Nanobody variants against a Nudix hydrolase domain-containing protein

The target was a Nudix hydrolase domain-containing protein from the Terrabacteria group.

Target sequence: MKLLQEIKNYQPCNQQEACDRARMLDYMAHHPDYLSRENQTAHFSASIWTINKARTKTLMVYHNIYDSWSWIGGHADGIEDLRAVALRELQEETGVRHAVLVRPDIFSLEILTVDGHIKNGNYVSSHLHMNVTYLAEADENEALLVNENENQAVQWWSFEDALKVPKEPWFVTWIYKKLIEKVLVDKVQAQK

Starting nanobody, numbered sequentially along the chain: QVQLQESGGGLVQAGGSLRLSCAASGITISKKSMAWYRQTPGKQRERIAIIFPNGSTIYVDSVKGRFTISRDDAKNTMYLQMNSLIPEDTAVYYCNLRRNTRGIIEDFWGRGTQVTVSS

Computed backbone of the complex, before any changes:
């Protein structure tokens, strides 16, 4: 299924998602390079909210550049299959090899700001990530590996602690709380 | 110049305790990640405990429950409280401090302090 159609079919859960979905659709209609970092203004990324089987914990990384606990994700870099991007980033950043998507469709979407920073000796201007997030399940007892080029640590956090350990209040308020609430609602619905 | 100086190592009998200190100069430790590493001869240096700017901590399984990392920003010093020591804890212990300046990552290391646990 093409990314454009997936975003069109996505049902926003709140005003943030409704606004950001509309912005993504408009941007995609006018900027054919939306998957590529050659677009220095805005481009797509994929994230993966990874939970344990009991749906009580999430996997996070302590990111070197952001200096904070954060979810896992990366750039599309011309790849339209953002599920594949998200799963690849999970494996590369944490060593998790046996994660499965809880479902194939987009779990959340959000436009993220990226401050100007230094990467590999070069200044990268401030820009936007048009981010889609997928929901994956993994075994919390699977061995974890730290990609030290990107991160200082990888750890499972309880949902309660996942809201306390990040340094960035905006992500907690608008992203992580949303993701946790959606997981818990999804769990109740699946049990019925 | 940034310097990290470990102290508190030495010889201790199994079951005993030691407290390591890492005093920093030329840099403030506030808002920076700091860690303890250890190295035995013929093995690679292993990170055993880390404390992040937000105060969260992580330990490797072999020391969890026995070792406690902490920091005192006013004294510009990090600590490692080591309880219930076993001979396998014998190693040179190193202090690490990471400075992150808008994406520029710098790691600073101490010279190390020997801990020897006798059976």
């Amino acid at each position: 299924m093409k990314l454009l159609q997936e975003i069109k079919n996505y049902q926003p859960c709140n005003q943030q998602e409704a606004c950001d979905r509309a912005r993504m659709l408009d941007y995609m209609a006018h900027h054919p390079d939306y998957l590529s970092r050659e677009n220095q203004t805005a481009h797509f990324s994929a994230s993966i909210w990874t939970i344990n089987k009991a749906r009580t914990k999430t996997l996070m990384v302590y990111h070197n550049i952001y200096d904070s606990w954060s979810w896992i994700g990366g750039h599309a870099d011309g790849i339209e299959d953002l599920r594949a991007v998200a799963l690849r980033e999970l494996q590369e950043e944490t060593g998790v090899r046996h994660a499965v998507l809880v479902r194939p469709d987009i779990f959340s979407l959000e436009i993220l700001t990226v401050d100007g920073h230094i990467k590999n000796g070069n200044y990268v201007s401030s820009h936007l990530h048009m981010n889609v997030t997928y929901l994956a399940e993994a075994d919390e007892n699977e061995a974890l590996l730290v990609n030290e080029n990107e991160n200082q640590a990888v750890q499972w956090w309880s949902f309660e602690d996942a809201l306390k350990v990040p340094k960035e209040p905006w992500f907690v308020t608008w992203i992580y709380k949303k993701l946790i609430e959606k997981v818990l609602v999804d769990k109740v619905q699946a049990q019925k | 110049q940034v310097q990290l100086q470990e102290s508190g190592g030495g010889l201790v009998q199994a079951g005993g305790s030691l407290r390591l200190s890492c005093a920093a100069s030329g840099i403030t430790i506030s808002k920076k990640s700091m860690a303890w590493y250890r190295q035995t001869p013929g093995k690679q240096r292993e990170r055993i405990a880390i404390i992040f700017p937000n105060g969260s901590t992580i330990y490797v399984d072999s020391v969890k429950g026995r070792f406690t990392i902490s920091r005192d920003d006013a004294k510009n010093t990090m600590y490692l409280q080591m309880n219930s020591l076993i001979p396998e804890d014998t190693a040179v212990y190193y202090c690490n401090l990471r400075r992150n300046t808008r994406g520029i990552i710098e790691d600073f290391w101490g010279r190390g302090t020997q801990v020897t646990v006798s059976s």

All structures and binding outcomes described here were computed, and none has been tested by experiment.

Variant 1. The substitution T28S shortened a residue in the nanobody's CDR1 loop that had no steady contact with the target. Predicted binding was essentially unchanged, and the starting design was kept. Serine also stayed clear of the interface, so the lost methyl group probably had little to contribute.

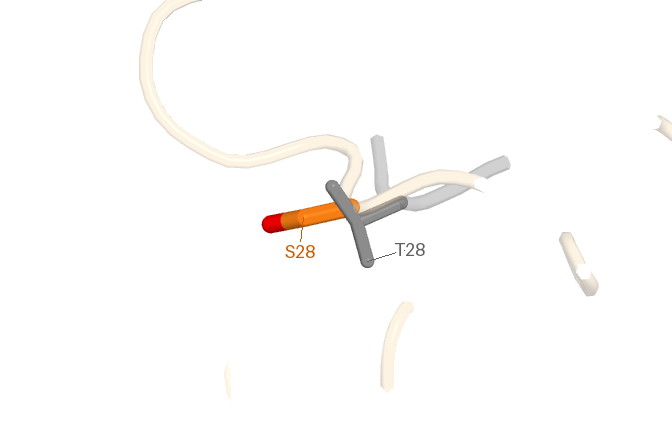
T28S, with no target residue near enough to draw; close-ups show the old side chain in gray, the new one in orange and target residues in blue. The close-ups each come from a single predicted structure, whose polar contacts are dashed; only those that persist from model to model count as bonds in the text.

Variant 2. I50M replaced a CDR2 isoleucine that rested against the target's Q152. The variant came out ahead in the prediction and became the best design so far. Methionine kept that contact, while the nanobody's F52 and R98 stopped packing against Q152 and its R102 lost a backbone hydrogen bond to the target's I118. A flexible, unbranched chain may have suited the space beside Q152 better, although the contacts alone did not explain the gain.

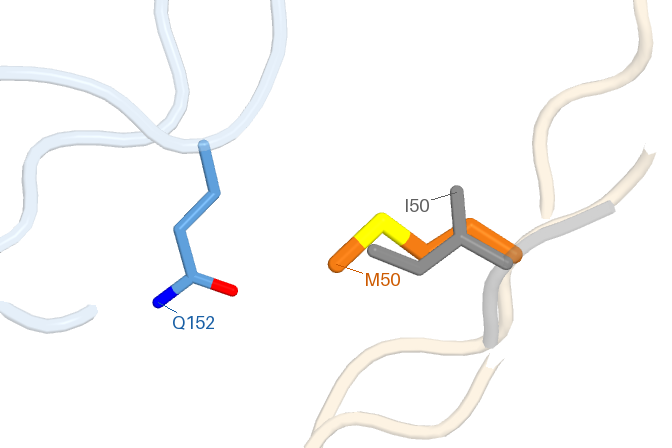
I50M beside the target's Q152.

Variant 3. M50I restored isoleucine next to the target's Q152, and I104V trimmed a CDR3 residue lying against the target's I118. Predicted binding was weaker, and neither substitution was kept. V104 still reached I118, but I50 only grazed Q152. The nanobody's F52 regained contact with Q152, and its S56 took over from I58 against the target's W157. Losing methionine was the likelier cause, given variant 2.

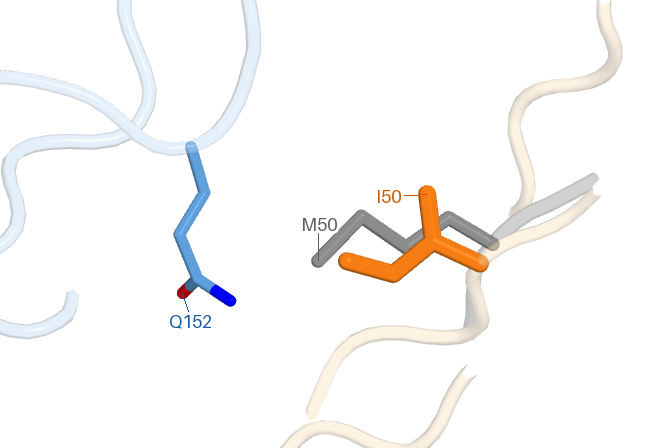
M50I with the target's Q152.

Variant 4. I105L moved the branch point of a CDR3 side chain that touched the target's N64. The variant ranked about the same, so isoleucine stayed. Leucine met both N64 and the target's Q152. The two similarly sized nonpolar residues appeared interchangeable here, and the added contact brought no evident benefit.

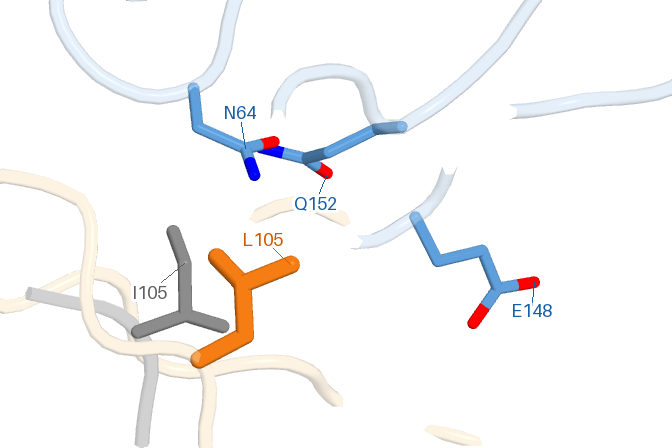
I105L among the target's N64, E148 and Q152.

Variant 5. I29V altered a CDR1 residue with no lasting target contact, while N54G removed a CDR2 side chain at a position that hydrogen-bonded to the backbone of the target's V165. This variant was predicted to bind more tightly, and both substitutions were carried forward. V29 remained outside the interface. G54 merely brushed the target's K167, but the neighboring nanobody residue P53 now pressed against that lysine. Glycine's conformational freedom may have let the loop settle closer, though a contribution from V29 could not be excluded.

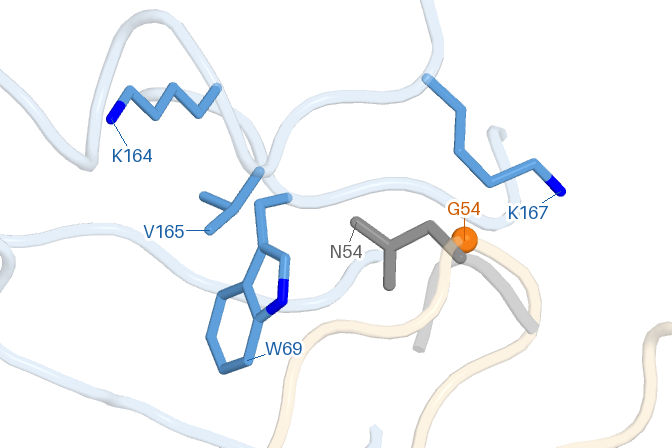
N54G near the target's W69, K164, V165 and K167.

Variant 6. I58V shortened a CDR2 residue lying across the target's W69, Q155 and W157, and N100S shortened a CDR3 residue hydrogen-bonded to the backbone of the target's N64. The pair ranked far lower and was discarded. S100 preserved the hydrogen bond. V58 touched W69, Q155 and the target's A153 but no longer reached W157, and the nanobody's P53 left the target's Y62. A new salt bridge from the nanobody's R47 to the target's E148 did not compensate. Poorer coverage of the aromatic residues was one plausible cause, but either substitution could have been responsible.

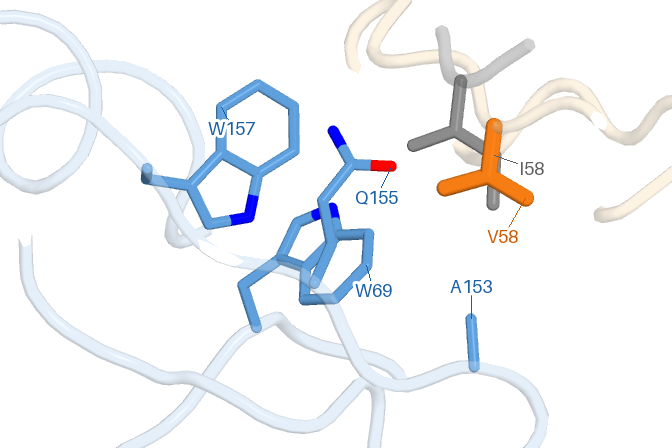
I58V with the target's W69, A153, Q155 and W157.

Variant 7. S33K put a long, charged side chain where a CDR1 serine hydrogen-bonded to the target's Q152. R98Y placed an aromatic ring in CDR3, where arginine only skimmed that same glutamine. The variant fell far behind in the prediction and was dropped. No reliable bound arrangement emerged, so its contacts could not be read. Either bulky newcomer might have crowded the space around Q152.

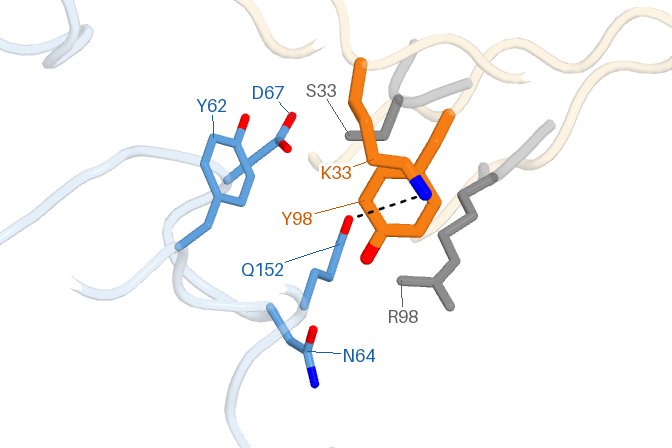
S33K and R98Y near the target's Y62, N64, D67 and Q152.

Variant 8. I58W enlarged the CDR2 residue covering the target's W69, Q155 and W157, and I105Q made the CDR3 residue beside the target's N64 polar. Predicted binding was much weaker, and both were rejected. Q105 added a hydrogen bond to N64. W58 lay against the target's A153 and Q155 and hydrogen-bonded to the backbone of its V154, but touched neither target tryptophan. As in variant 6, this suggested that isoleucine's fit mattered, although its effect was not isolated. The new hydrogen bonds were not enough to offset the cost.

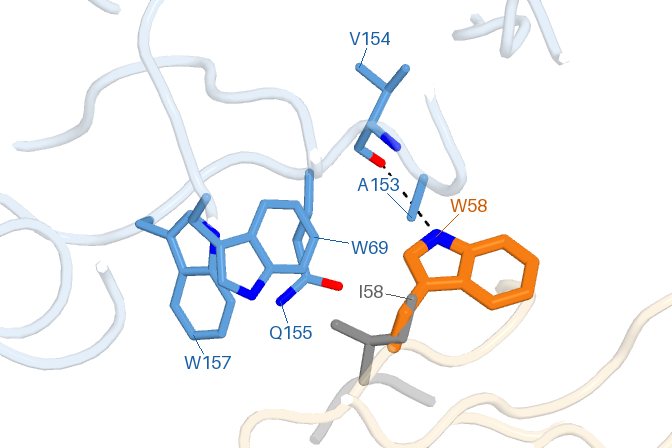
I58W among the target's W69, A153, V154, Q155 and W157.

Variant 9. M50I again exchanged the methionine against the target's Q152, this time with R99D, a charge reversal at a CDR3 position lacking steady target contact. The combination underperformed heavily in silico and was not retained. I50 scarcely reached Q152, and D99 stayed off the target. The nanobody's P53 and I58 lost contact with the target's Y62 and W157, respectively, while its R98 gained a hydrogen bond to the target's N64. The loss exceeded that of variant 3, so the charge reversal may have added an indirect penalty through the shape of CDR3.

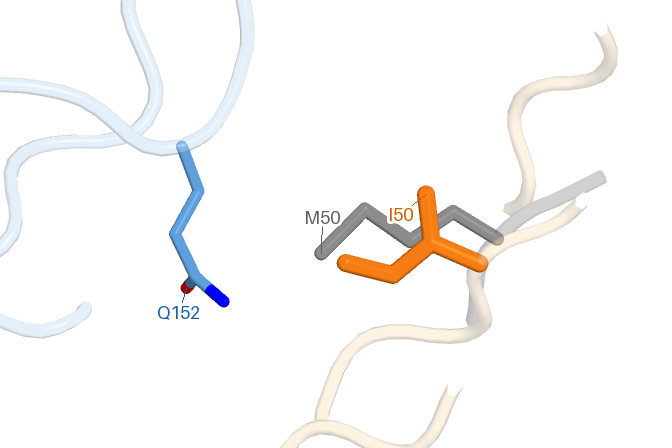
M50I next to the target's Q152.

Variant 10. Two CDR3 positions changed: N100S at the hydrogen bond to the backbone of the target's N64, and G103L at a glycine in glancing contact with the target's N64 and I65. The variant was predicted to bind far more weakly and was set aside. S100 again held the hydrogen bond, L103 leaned on the target's I118, and the nanobody's M50 lost contact with the target's Q152. Replacing glycine may have reshaped the loop, but N100S, shared with variant 6, was an equally possible cause.

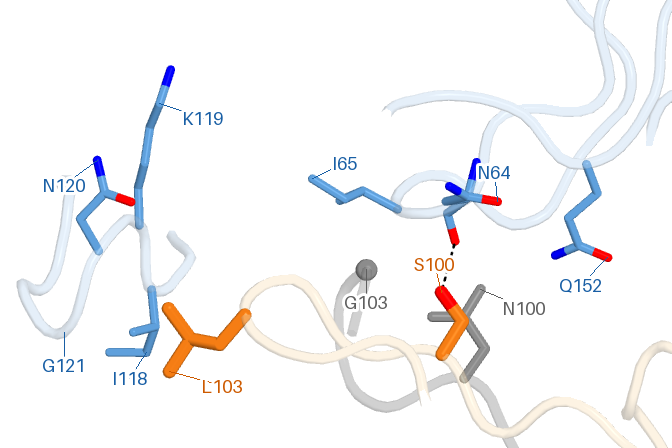
N100S and G103L with the target's N64, I65, I118, K119, N120, G121 and Q152.

Variant 11. I104V, now made alone, shortened the CDR3 residue touching the target's I118. The prediction hardly moved, and the best design so far kept its isoleucine. Valine made no steady target contact, implying that the contact with I118 was dispensable. This also supported M50I as the source of the loss in variant 3, although the background had since changed.

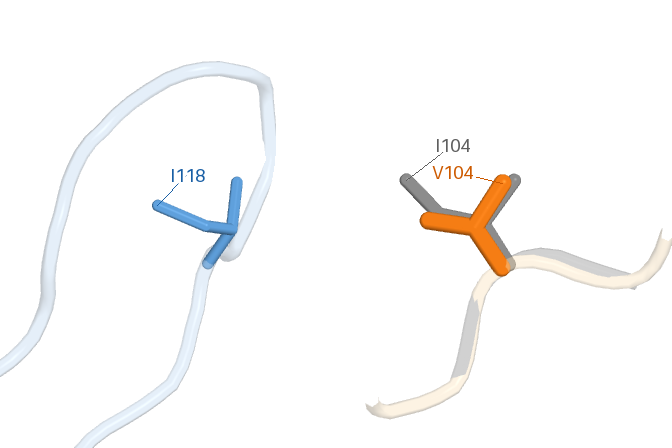
I104V beside the target's I118.

Variant 12. G103S added a small side chain to the CDR3 glycine that grazed the target's N64 and I65, while I104M replaced its neighbor against the target's I118. The variant ranked much lower, and neither substitution was adopted. S103 now met I118, whereas M104 had no stable contact. Because losing the contact at position 104 had been harmless in variant 11, suspicion fell on position 103, where the loop may have needed glycine's flexibility.

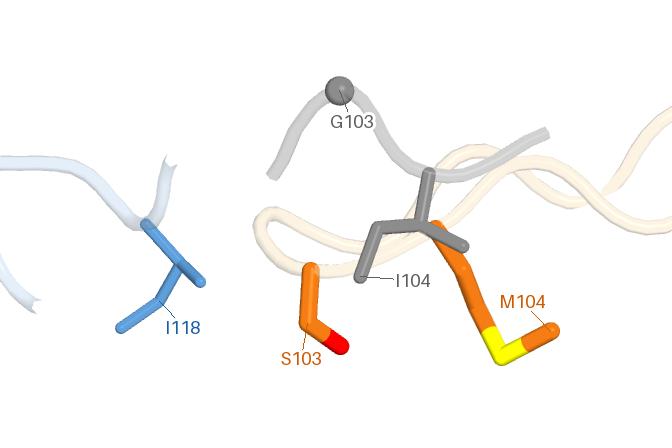
G103S and I104M near the target's I118, with the earlier nanobody superimposed on the new pose.

Variant 13. S56R replaced a CDR2 serine that hydrogen-bonded to the target's W69 and nestled against its V165. This single substitution came out far behind in the prediction, and serine was retained. The modeling found no dependable binding pose. Arginine was probably too large for a site where a short hydroxyl-bearing side chain could reach the tryptophan while fitting beside the valine.

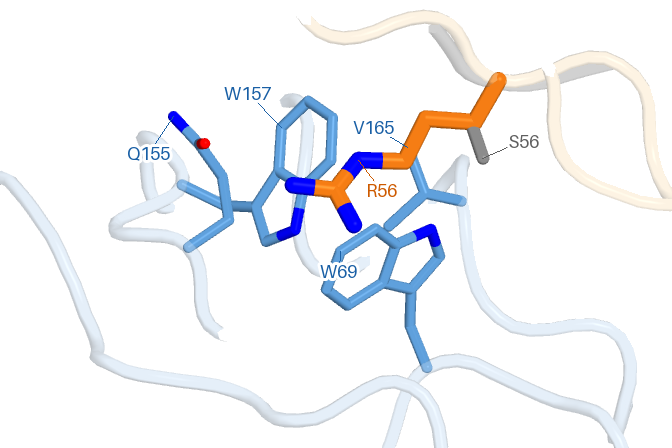
S56R with the target's W69, Q155, W157 and V165, overlaid on the earlier design's pose.

Variant 14. Within CDR2, P53L replaced the proline against the target's Y62 and K167, and I58R replaced the isoleucine against its W69, Q155 and W157. Predicted binding was far weaker, and the pair was abandoned. The position of the nanobody on the target was too uncertain to assign contacts. Losing proline's backbone constraint or putting a charge into a largely nonpolar contact could each have been responsible.

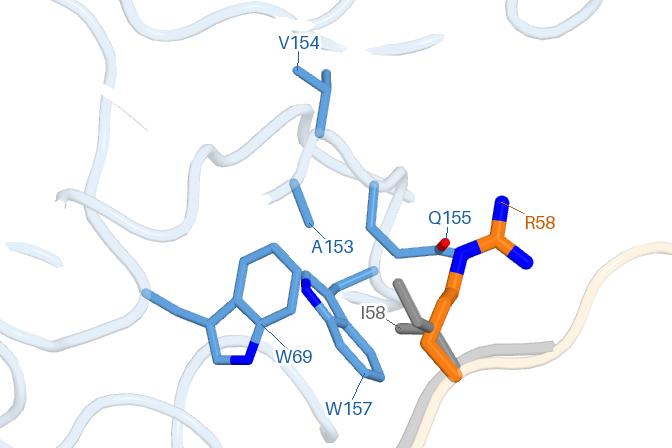
I58R with the target's W69, A153, V154, Q155 and W157, overlaid on the earlier design's pose.

Variant 15. G55D introduced an acid at a CDR2 position without steady target contact, and R98K changed the CDR3 arginine that lightly touched the target's Q152. The variant outperformed the best design so far in silico and replaced it. D55 made no steady contact either, while K98 settled against Q152 and the nanobody's M50 lost its contact there. Lysine's slimmer tip may have fitted beside the glutamine more easily, but aspartate could also have helped through loop shape or charge.

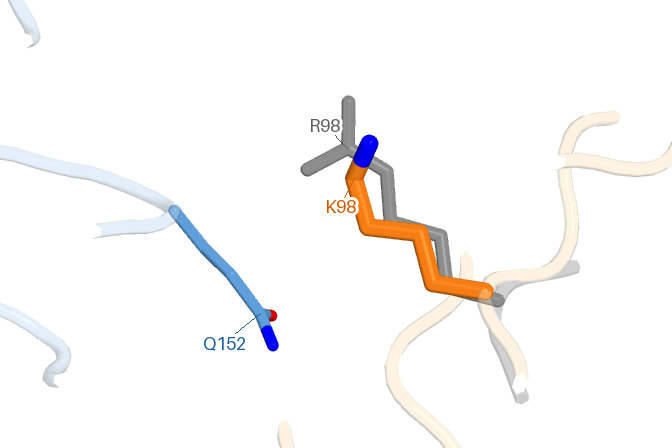
R98K beside the target's Q152.

Variant 16. P53Y put a large ring in place of the CDR2 proline touching the target's Y62 and K167. N100K lengthened and charged the CDR3 residue hydrogen-bonded to the backbone of the target's N64. The variant was predicted to bind much more weakly and was not pursued. It yielded no trustworthy pose. Both positions may have required compact residues, though their separate effects remained unknown.

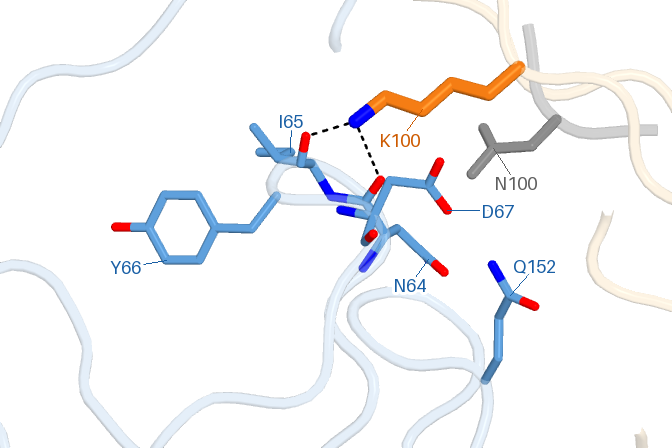
N100K near the target's N64, I65, Y66, D67 and Q152.

Variant 17. S56W replaced the CDR2 serine that hydrogen-bonded to the target's W69 and touched its V165, while I105W enlarged the CDR3 residue against the target's N64. The pair ranked far lower and was not kept. W56 spread over the target's W157, D161, K164 and V165. W105 touched the target's N64, D67 and Q152 and hydrogen-bonded to the N64 backbone. However, the hydrogen bond to W69 disappeared, as did those made by the nanobody's S33 and N100, and its P53 left the target's Y62. The large rings probably gained surface by displacing better-fitting interactions.

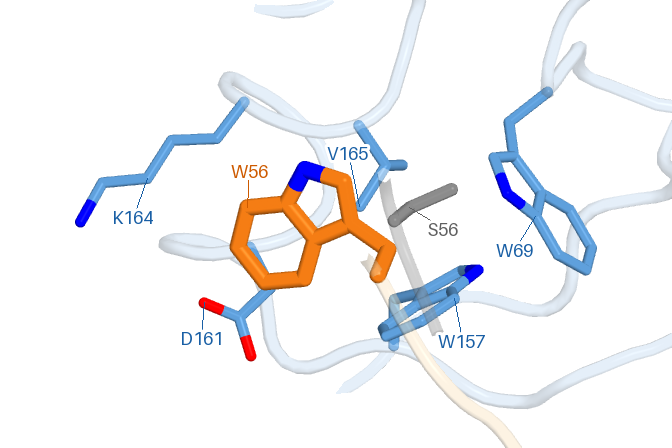
S56W among the target's W69, W157, D161, K164 and V165.

The best design overall was variant 15, carrying I29V, I50M, N54G, G55D and R98K. It ranked far higher than the starting nanobody in predicted binding, and its interface was modeled with confidence.

Final sequence: QVQLQESGGGLVQAGGSLRLSCAASGITVSKKSMAWYRQTPGKQRERIAMIFPGDSTIYVDSVKGRFTISRDDAKNTMYLQMNSLIPEDTAVYYCNLKRNTRGIIEDFWGRGTQVTVSS

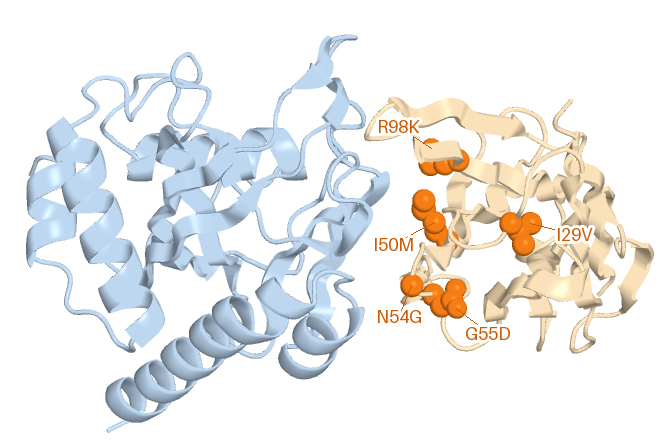
The final complex, with the target in pale blue, the nanobody in pale orange and side chains that differ from the start as orange spheres.

The predictions favored a close fit between CDR2 and the target's aromatic strand residues. The nanobody's F52 supplied a ring against the target's Y62, W69 and A153, its compact P53 met Y62 and K167, and its medium-sized, nonpolar I58 covered W69, Q155 and W157. Nanobody position 56 favored a small hydrogen-bonding residue beside the target's W69 and V165.

The target's Q152 and N64 anchored the polar side of the modeled interface. The nanobody's S33 hydrogen-bonded to Q152, its framework R47 bonded to that residue's backbone, and its K98 lay alongside. At the target's N64, the favored arrangement was a backbone hydrogen bond from the nanobody's N100 and an adjacent isoleucine or leucine at position 105. Methionine was preferred to isoleucine at nanobody position 50, although its direct contact did not persist. Glycine at 54, aspartate at 55 and lysine at 98 were favored only as parts of paired substitutions.

The predictions argued most directly against a bulky residue at nanobody position 56. Replacing the nanobody's P53, I58, N100 or G103 also consistently accompanied large predicted losses, though always alongside another substitution. Overall, the modeling favored preserving these snug contacts and hydrogen bonds over adding large side chains to cover more of the target.